The target is a beta-lactamase from Hydrogenimonas.

Target sequence: MEEKQYTLDEAIELYENEKYEESLKALKQHKKNAEAQYYLGMIYYEGFGVEKDIETAKYWFKRASRQGSLDGEYMLLCCEGNTTSCCKA

Starting nanobody binder, numbered sequentially along the chain: EVQLVESGGGVVQPGGSLRLSCAASGFPLRLLTMYWYRQAAGIERELIARIRRKGKTEYVDSVKGRFTISRDNSENTMYLQMNSLRAEDTGLYYCAKREGSRSDEPEVIWGQGTLVTVSS

All structures and binding outcomes are computed predictions, not measurements.

In round 1, when Leu31Tyr and Leu32His are introduced into the binder's CDR1, the predicted complex is weaker. In the starting design, Leu31 rests against target Asp71 and Tyr74 and makes a backbone hydrogen bond to target Tyr38, while Leu32 grazes target Met42. The variant cannot be placed reliably on the target, so its contacts are unknown. One or both polar rings may fit poorly where the leucines sit. The starting design remains the template, the best design so far and the basis for further swaps.

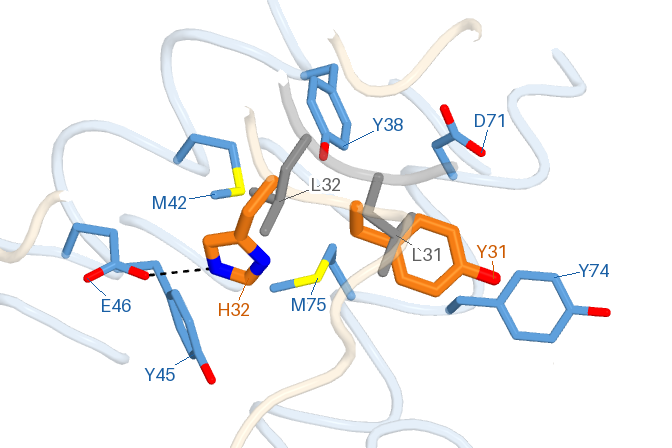
Leu31Tyr and Leu32His near target Tyr38, Met42, Asp71 and Tyr74, with old side chains in gray, new ones in orange and target residues in blue. Only one of the repeated predictions is pictured each time, with dashes for its possible hydrogen bonds; a bond that most other predictions lack is treated as absent in the text.

In round 2, with Pro28Phe and Leu31Met in CDR1, the binder's modeled hold on the target is about the same. Phe28 keeps the proline's contact with target Tyr74 and also reaches target Cys86, Cys87 and Lys88. Met31, a flexible hydrophobic stand-in for leucine, preserves the old contacts and adds target Met75. In CDR3, Arg98 now meets target Phe48, and Ser101 forms backbone hydrogen bonds with target Gly47 and Gly49. The extra contacts bring no clear benefit, and neither swap is kept.

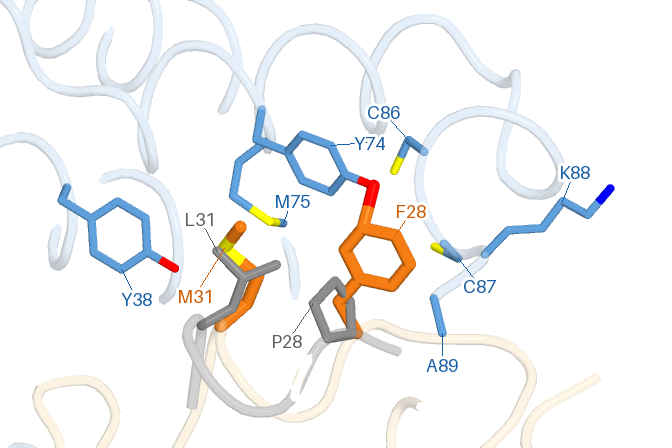
Pro28Phe and Leu31Met beside target Tyr38, Tyr74, Met75 and Cys86 through Ala89.

In round 3, modeling suggests that, upon Arg52Glu in CDR2, the binder loses affinity. Arg52 forms a salt bridge with target Glu13 and lies against target Glu16. Glu52 still touches Glu16, but gives up the bridge and brings two negative charges together. Repulsion from this acidic patch is the likely cost, and the template is unchanged.

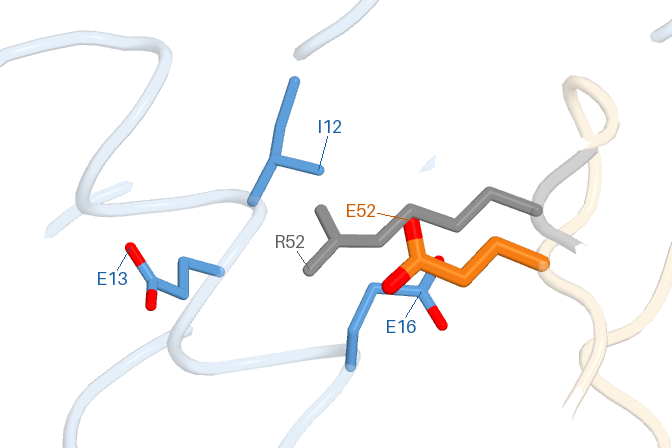
Arg52Glu beside target Ile12, Glu13 and Glu16.

In round 4, when Gly100Tyr is introduced into CDR3, the predicted complex is much weaker. Gly100 only brushes target Glu46 and Phe48, yet the tyrosine variant has no dependable binding geometry. Glycine fits tight spaces and adopts backbone angles that other residues resist, and either property may matter here. The swap is dropped.

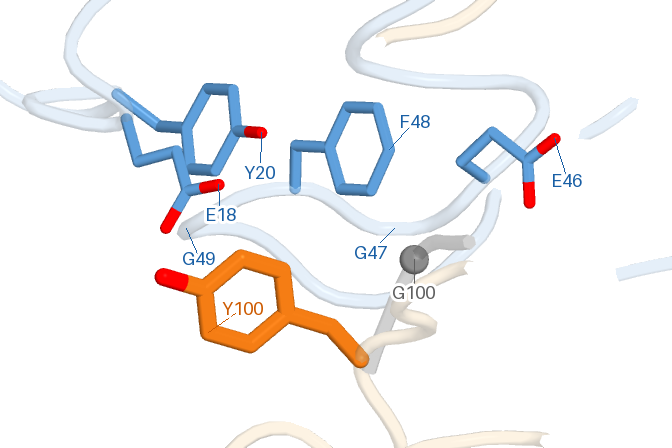
Gly100Tyr with target Glu18, Tyr20 and Glu46 through Gly49.

In round 5, with Gly26Leu in CDR1 and Arg53Val in CDR2, the computed hold on the target loosens. The backbone hydrogen bond from Gly26 to target Cys87 gives way to a glancing contact. Arg53 forms salt bridges with target Glu35 and Asp71 and leans on target Tyr38, whereas the short, neutral Val53 merely skims target Glu16. The binder shifts: its Thr33 loses a hydrogen bond to target Glu16, its Arg98 stops packing against target Glu18, and its Arg52 gains a hydrogen bond to target Asn17. The lost salt bridges are a plausible cause, although the swaps are not tested separately. Neither is kept.

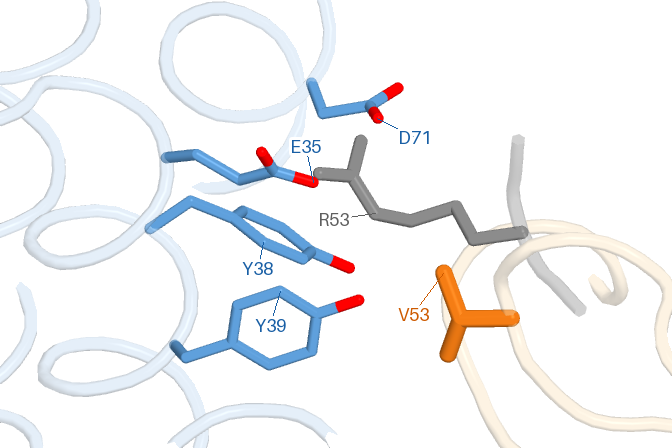
Arg53Val with target Glu35, Tyr38, Tyr39 and Asp71.

In round 6, modeling suggests that, upon Phe27Pro in CDR1 and Gly100Asp in CDR3, the binder loses a great deal of affinity. Phe27 shares a backbone hydrogen bond with target Cys87, which proline could disturb by restricting the chain and removing an amide hydrogen. Asp100 puts an acidic side chain where glycine sits near target Glu46. No reliable arrangement emerges to check either idea, but round 4 suggests that replacing the glycine could be enough. The template stands.

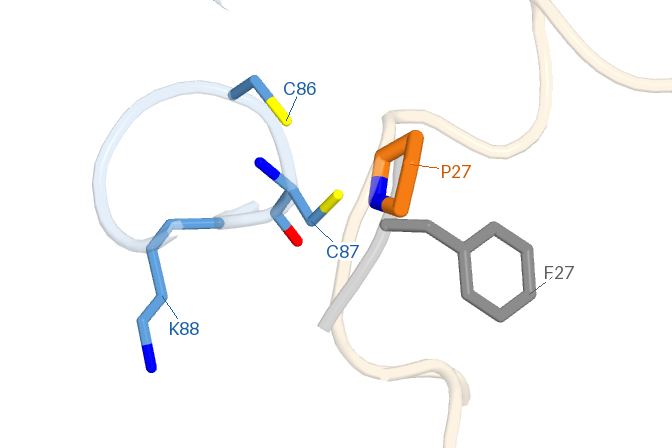
Phe27Pro near target Cys86, Cys87 and Lys88, with the variant laid onto the template's pose.

In round 7, when Arg53Phe in CDR2 and Glu99Val in CDR3 are introduced, the predicted complex is weaker. Phenylalanine cannot reproduce the salt bridges from Arg53 to target Glu35 and Asp71, while Glu99 has only marginal contact with target Glu46 and Phe48 to lose. Together with round 5, this points toward a need for the arginine, though the swaps are paired and the variant's placement is uncertain. Both are discarded.

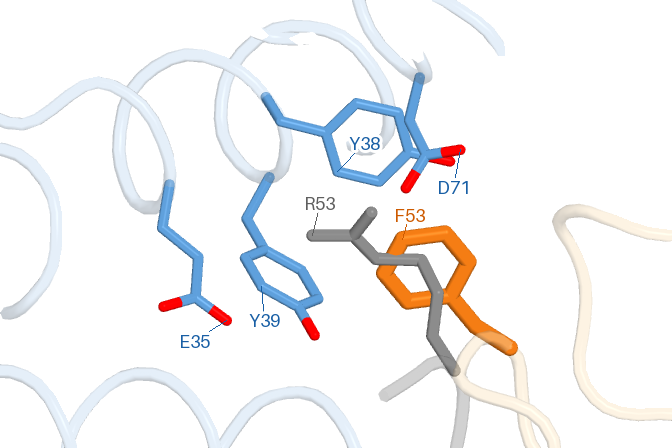
Arg53Phe with target Glu35, Tyr38, Tyr39 and Asp71.

In round 8, with Leu29Ile in CDR1 and Glu105Asp in CDR3, the modeled hold is essentially unchanged. Neither position touches the target consistently before or after, and each swap preserves the character of its side chain, so there is little reason to expect a difference. The template stays as it is.

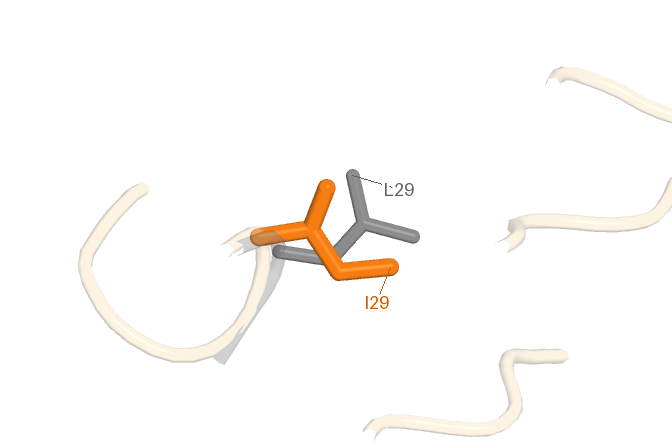
Leu29Ile, with no target residue near enough to be drawn.

In round 9, modeling suggests that, upon Gly100Gln in CDR3, the binder loses much of its affinity. In place of the glycine's light contact with target Glu46 and Phe48, there is again no trustworthy model of the interface. Variants with aromatic, acidic and neutral polar residues here have now all fared badly, which suggests a limit on space or backbone shape more than a problem of charge. Gly100 is retained.

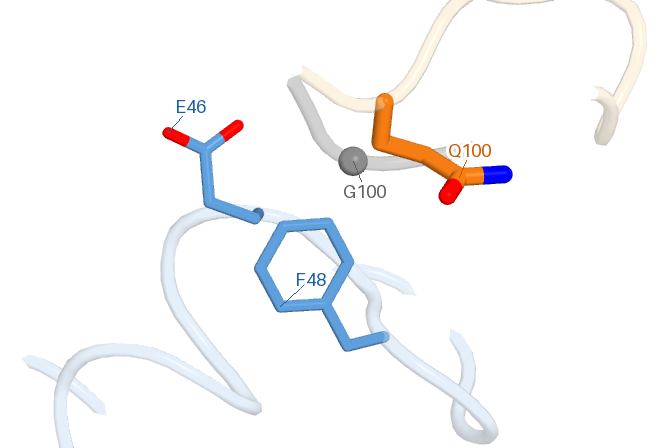
Gly100Gln beside target Glu46 and Phe48.

In round 10, when Thr33His in CDR1 and Arg50Asn in CDR2 are introduced, the computed complex is weaker. Both original residues hydrogen-bond to target Glu16, with Arg50 reaching its backbone. The bulkier histidine may crowd this spot and the shorter asparagine may fall short of it, but the variant's position is too uncertain to tell. Neither swap is carried forward.

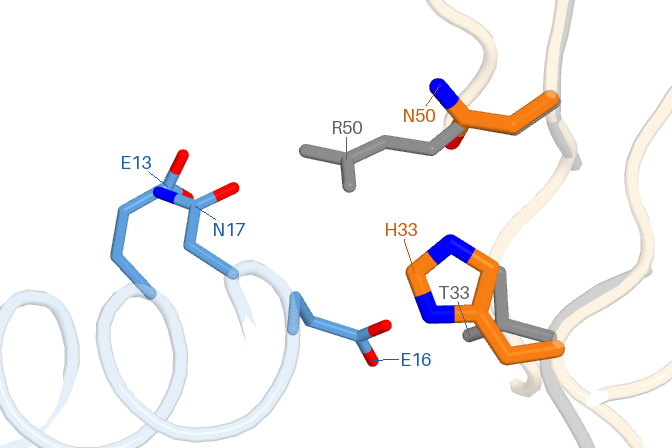
Thr33His and Arg50Asn near target Glu13, Glu16 and Asn17, with the variant laid onto the template's pose.

In round 11, with Leu32Trp in CDR1 and Arg50Leu in CDR2, the predicted hold loosens. Where Leu32 only grazes target Met42, Trp32 lies against target Met42, Tyr45, Glu46 and Met75 and hydrogen-bonds to Glu46, whose backbone also pairs with binder Gly100. However, Leu50 loses touch with the target, and the hydrogen bonds from binder Leu31 to target Tyr38 and from binder Thr33 to target Glu16 disappear. Binder Arg52 also trades target Glu13 for Glu16 as its salt-bridge partner. The large ring may win its contacts at its neighbors' expense, though Arg50Leu could contribute. The pair is dropped.

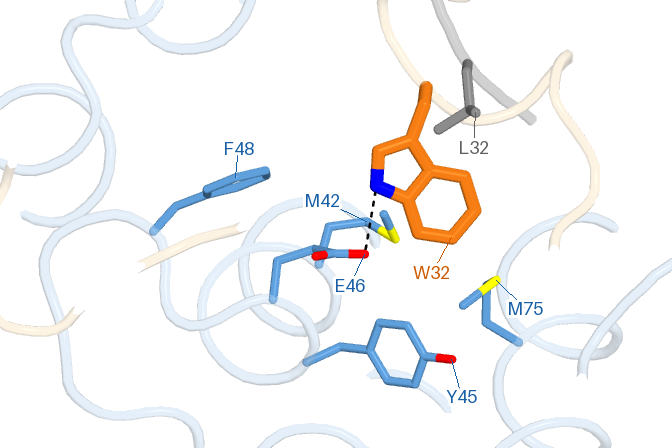
Leu32Trp among target Met42, Tyr45, Glu46, Phe48 and Met75.

In round 12, modeling suggests that, upon Arg50His and Arg52Ile in CDR2, the binder roughly retains its affinity. His50 makes no lasting contact, and Ile52 stays against target Glu16 without the salt bridge to target Glu13. Binder Thr33 also loses its hydrogen bond. Possibly in compensation, binder Leu32, Arg53 and Arg98 settle against target Met42, Asp71 and Phe48, respectively, and binder Glu58 no longer sits near the like charge of target Glu13. Tolerance of a neutral residue at position 52 supports repulsion as the explanation for round 3. The template is unchanged.

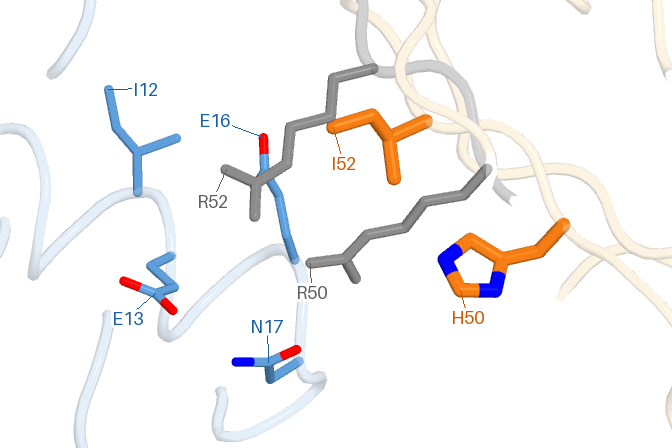
Arg50His and Arg52Ile with target Ile12, Glu13, Glu16 and Asn17.

In round 13, when Pro28Leu in CDR1 and Ser103Thr in CDR3 are introduced, the predicted complex is tighter. Leu28 rests on target Tyr74 just as the proline does, and position 103 has no stable target contact in either form. Leucine may fit the aromatic ring better, but the contacts do not explain the gain or assign it to one swap. This variant becomes the template.

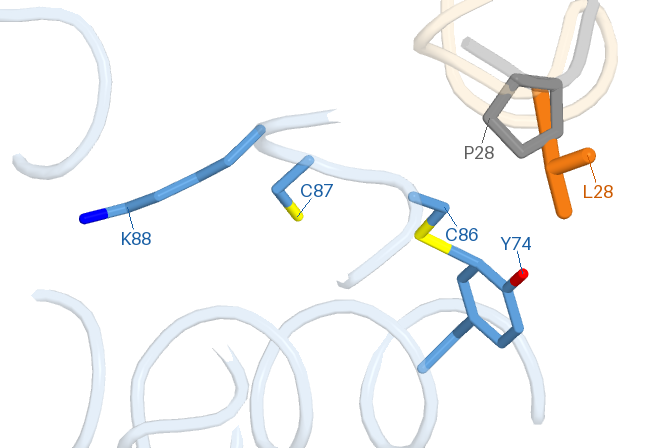
Pro28Leu beside target Tyr74, Cys86, Cys87 and Lys88.

In round 14, with Leu32Val in CDR1 and Val108Tyr in CDR3, the modeled hold tightens greatly. Neither original residue steadily contacts the target in the current template. Val32 just reaches target Met42, while Tyr108 makes a hydrogen bond to target Glu18 that a valine side chain cannot offer. Binder Lys97 gains a salt bridge with target Glu46, binder Leu31 meets target Met75, and binder Arg98 replaces Pro106 against target Tyr20. The new polar links to two glutamates plausibly underlie the gain, but the credit belongs to the pair of swaps. Both enter the template.

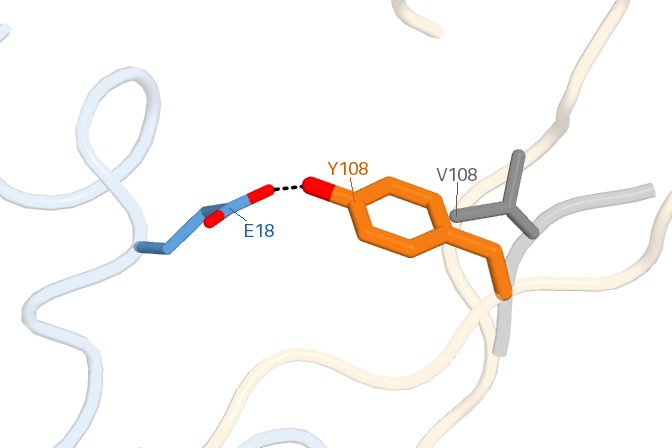
Val108Tyr beside target Glu18.

In round 15, modeling suggests that, upon Tyr35Leu in CDR1, the binder gains affinity. Tyr35 makes only faint contact with target Glu16 and Glu18, and Leu35 makes none that persists. The differences appear nearby: binder Arg98 leaves target Tyr20 to lie against target Glu16 and form a salt bridge with it, and binder Tyr108 now packs against target Glu18. The smaller side chain probably makes room for these neighbors to engage the acidic patch. The swap joins the template.

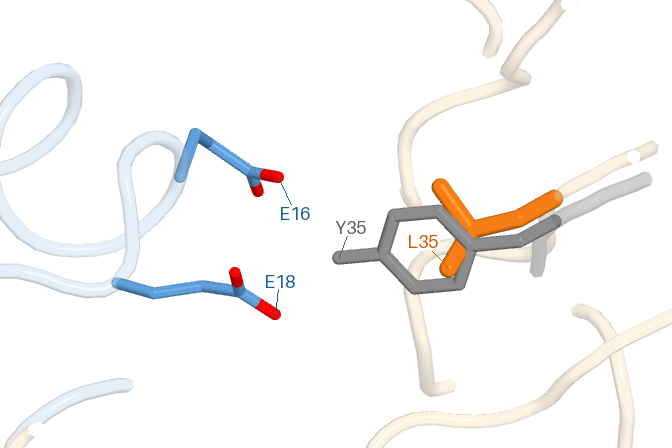
Tyr35Leu near target Glu16 and Glu18.

In round 16, when Arg30Ser in CDR1 and Arg102Val in CDR3 are introduced, the predicted complex is about as tight as before. Ser30 gives up the salt bridge to target Asp71, while Val102 keeps the arginine's packing against target Val50 and Glu51. Binder Asp104 also loses a hydrogen bond to the backbone of target Tyr20. The Arg30 bridge may matter little because binder Arg53 also pairs with target Asp71. Neither swap is adopted.

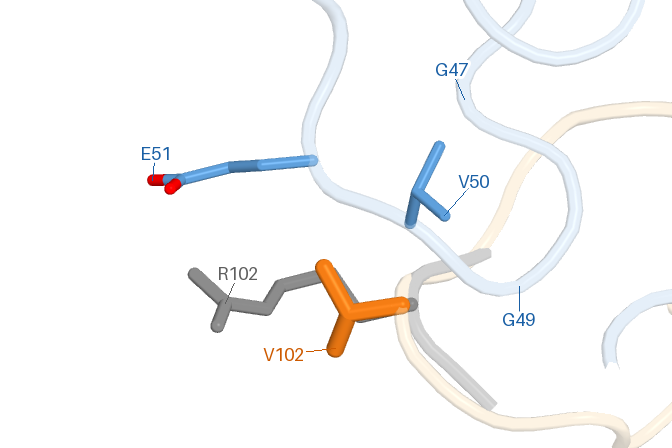
Arg102Val with target Gly47, Gly49, Val50 and Glu51.

In round 17, with Arg102Val alone, the computed hold is essentially unchanged. Valine again lies against target Val50 and Glu51 as arginine does, so this contact appears not to need a positive charge. The result also makes it unlikely that a benefit from Val102 hides a cost from Ser30 in round 16. The template keeps Arg102.

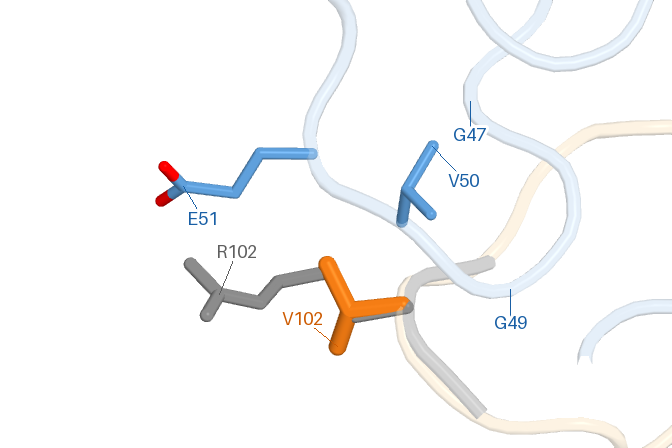
Arg102Val beside target Gly47, Gly49, Val50 and Glu51.

The best design overall is the template from round 15, which carries Pro28Leu, Leu32Val, Tyr35Leu, Ser103Thr and Val108Tyr. It is predicted to bind far better than the starting design, and its interface is modeled with confidence.

Final sequence: EVQLVESGGGVVQPGGSLRLSCAASGFLLRLVTMLWYRQAAGIERELIARIRRKGKTEYVDSVKGRFTISRDNSENTMYLQMNSLRAEDTGLYYCAKREGSRTDEPEYIWGQGTLVTVSS

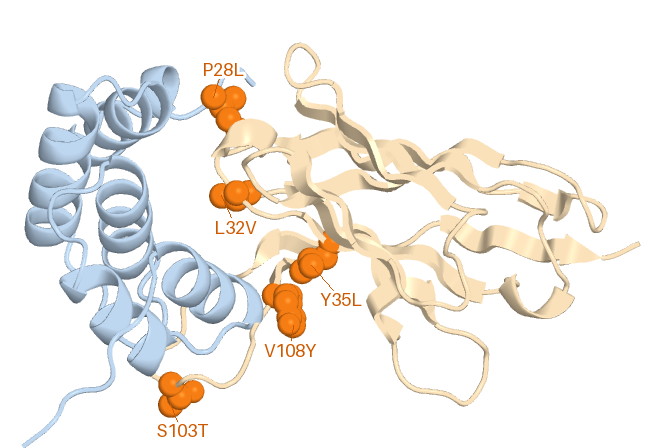
The whole final complex, with the target in pale blue, the binder in pale orange and the side chains that differ from the start as orange spheres.

The predictions favor a binder that meets this target's acidic surface with positive charges and hydrogen-bond donors. In CDR2, Arg53 bridges target Glu35 and Asp71, supported by Lys54 at Glu35. In CDR3, Lys97 pairs with target Glu46, Arg98 with target Glu16 and Glu18, and Tyr108 hydrogen-bonds to Glu18. Binder Thr33, Arg50 and Arg52 add contacts around target Glu13 and Glu16. Not every charge seems necessary, since the arginines at binder positions 30, 50, 52 and 102 can be replaced in some variants with little predicted change.

In CDR1, the models favor aliphatic side chains of moderate size: leucines at 28 and 31 against target Tyr74, valine at 32 (tested only together with Tyr108), and leucine at 35, which appears to leave room for CDR3. They favor glycine at binder position 100 most strongly, next to where the Ser101 backbone pairs with target Gly47 and Gly49. The changes to avoid are replacing that glycine and placing an acid at binder position 52. On the less direct evidence of paired swaps, the predictions also disfavor removing Arg53 or putting rings at binder positions 31 to 33, even when a ring makes new contacts of its own.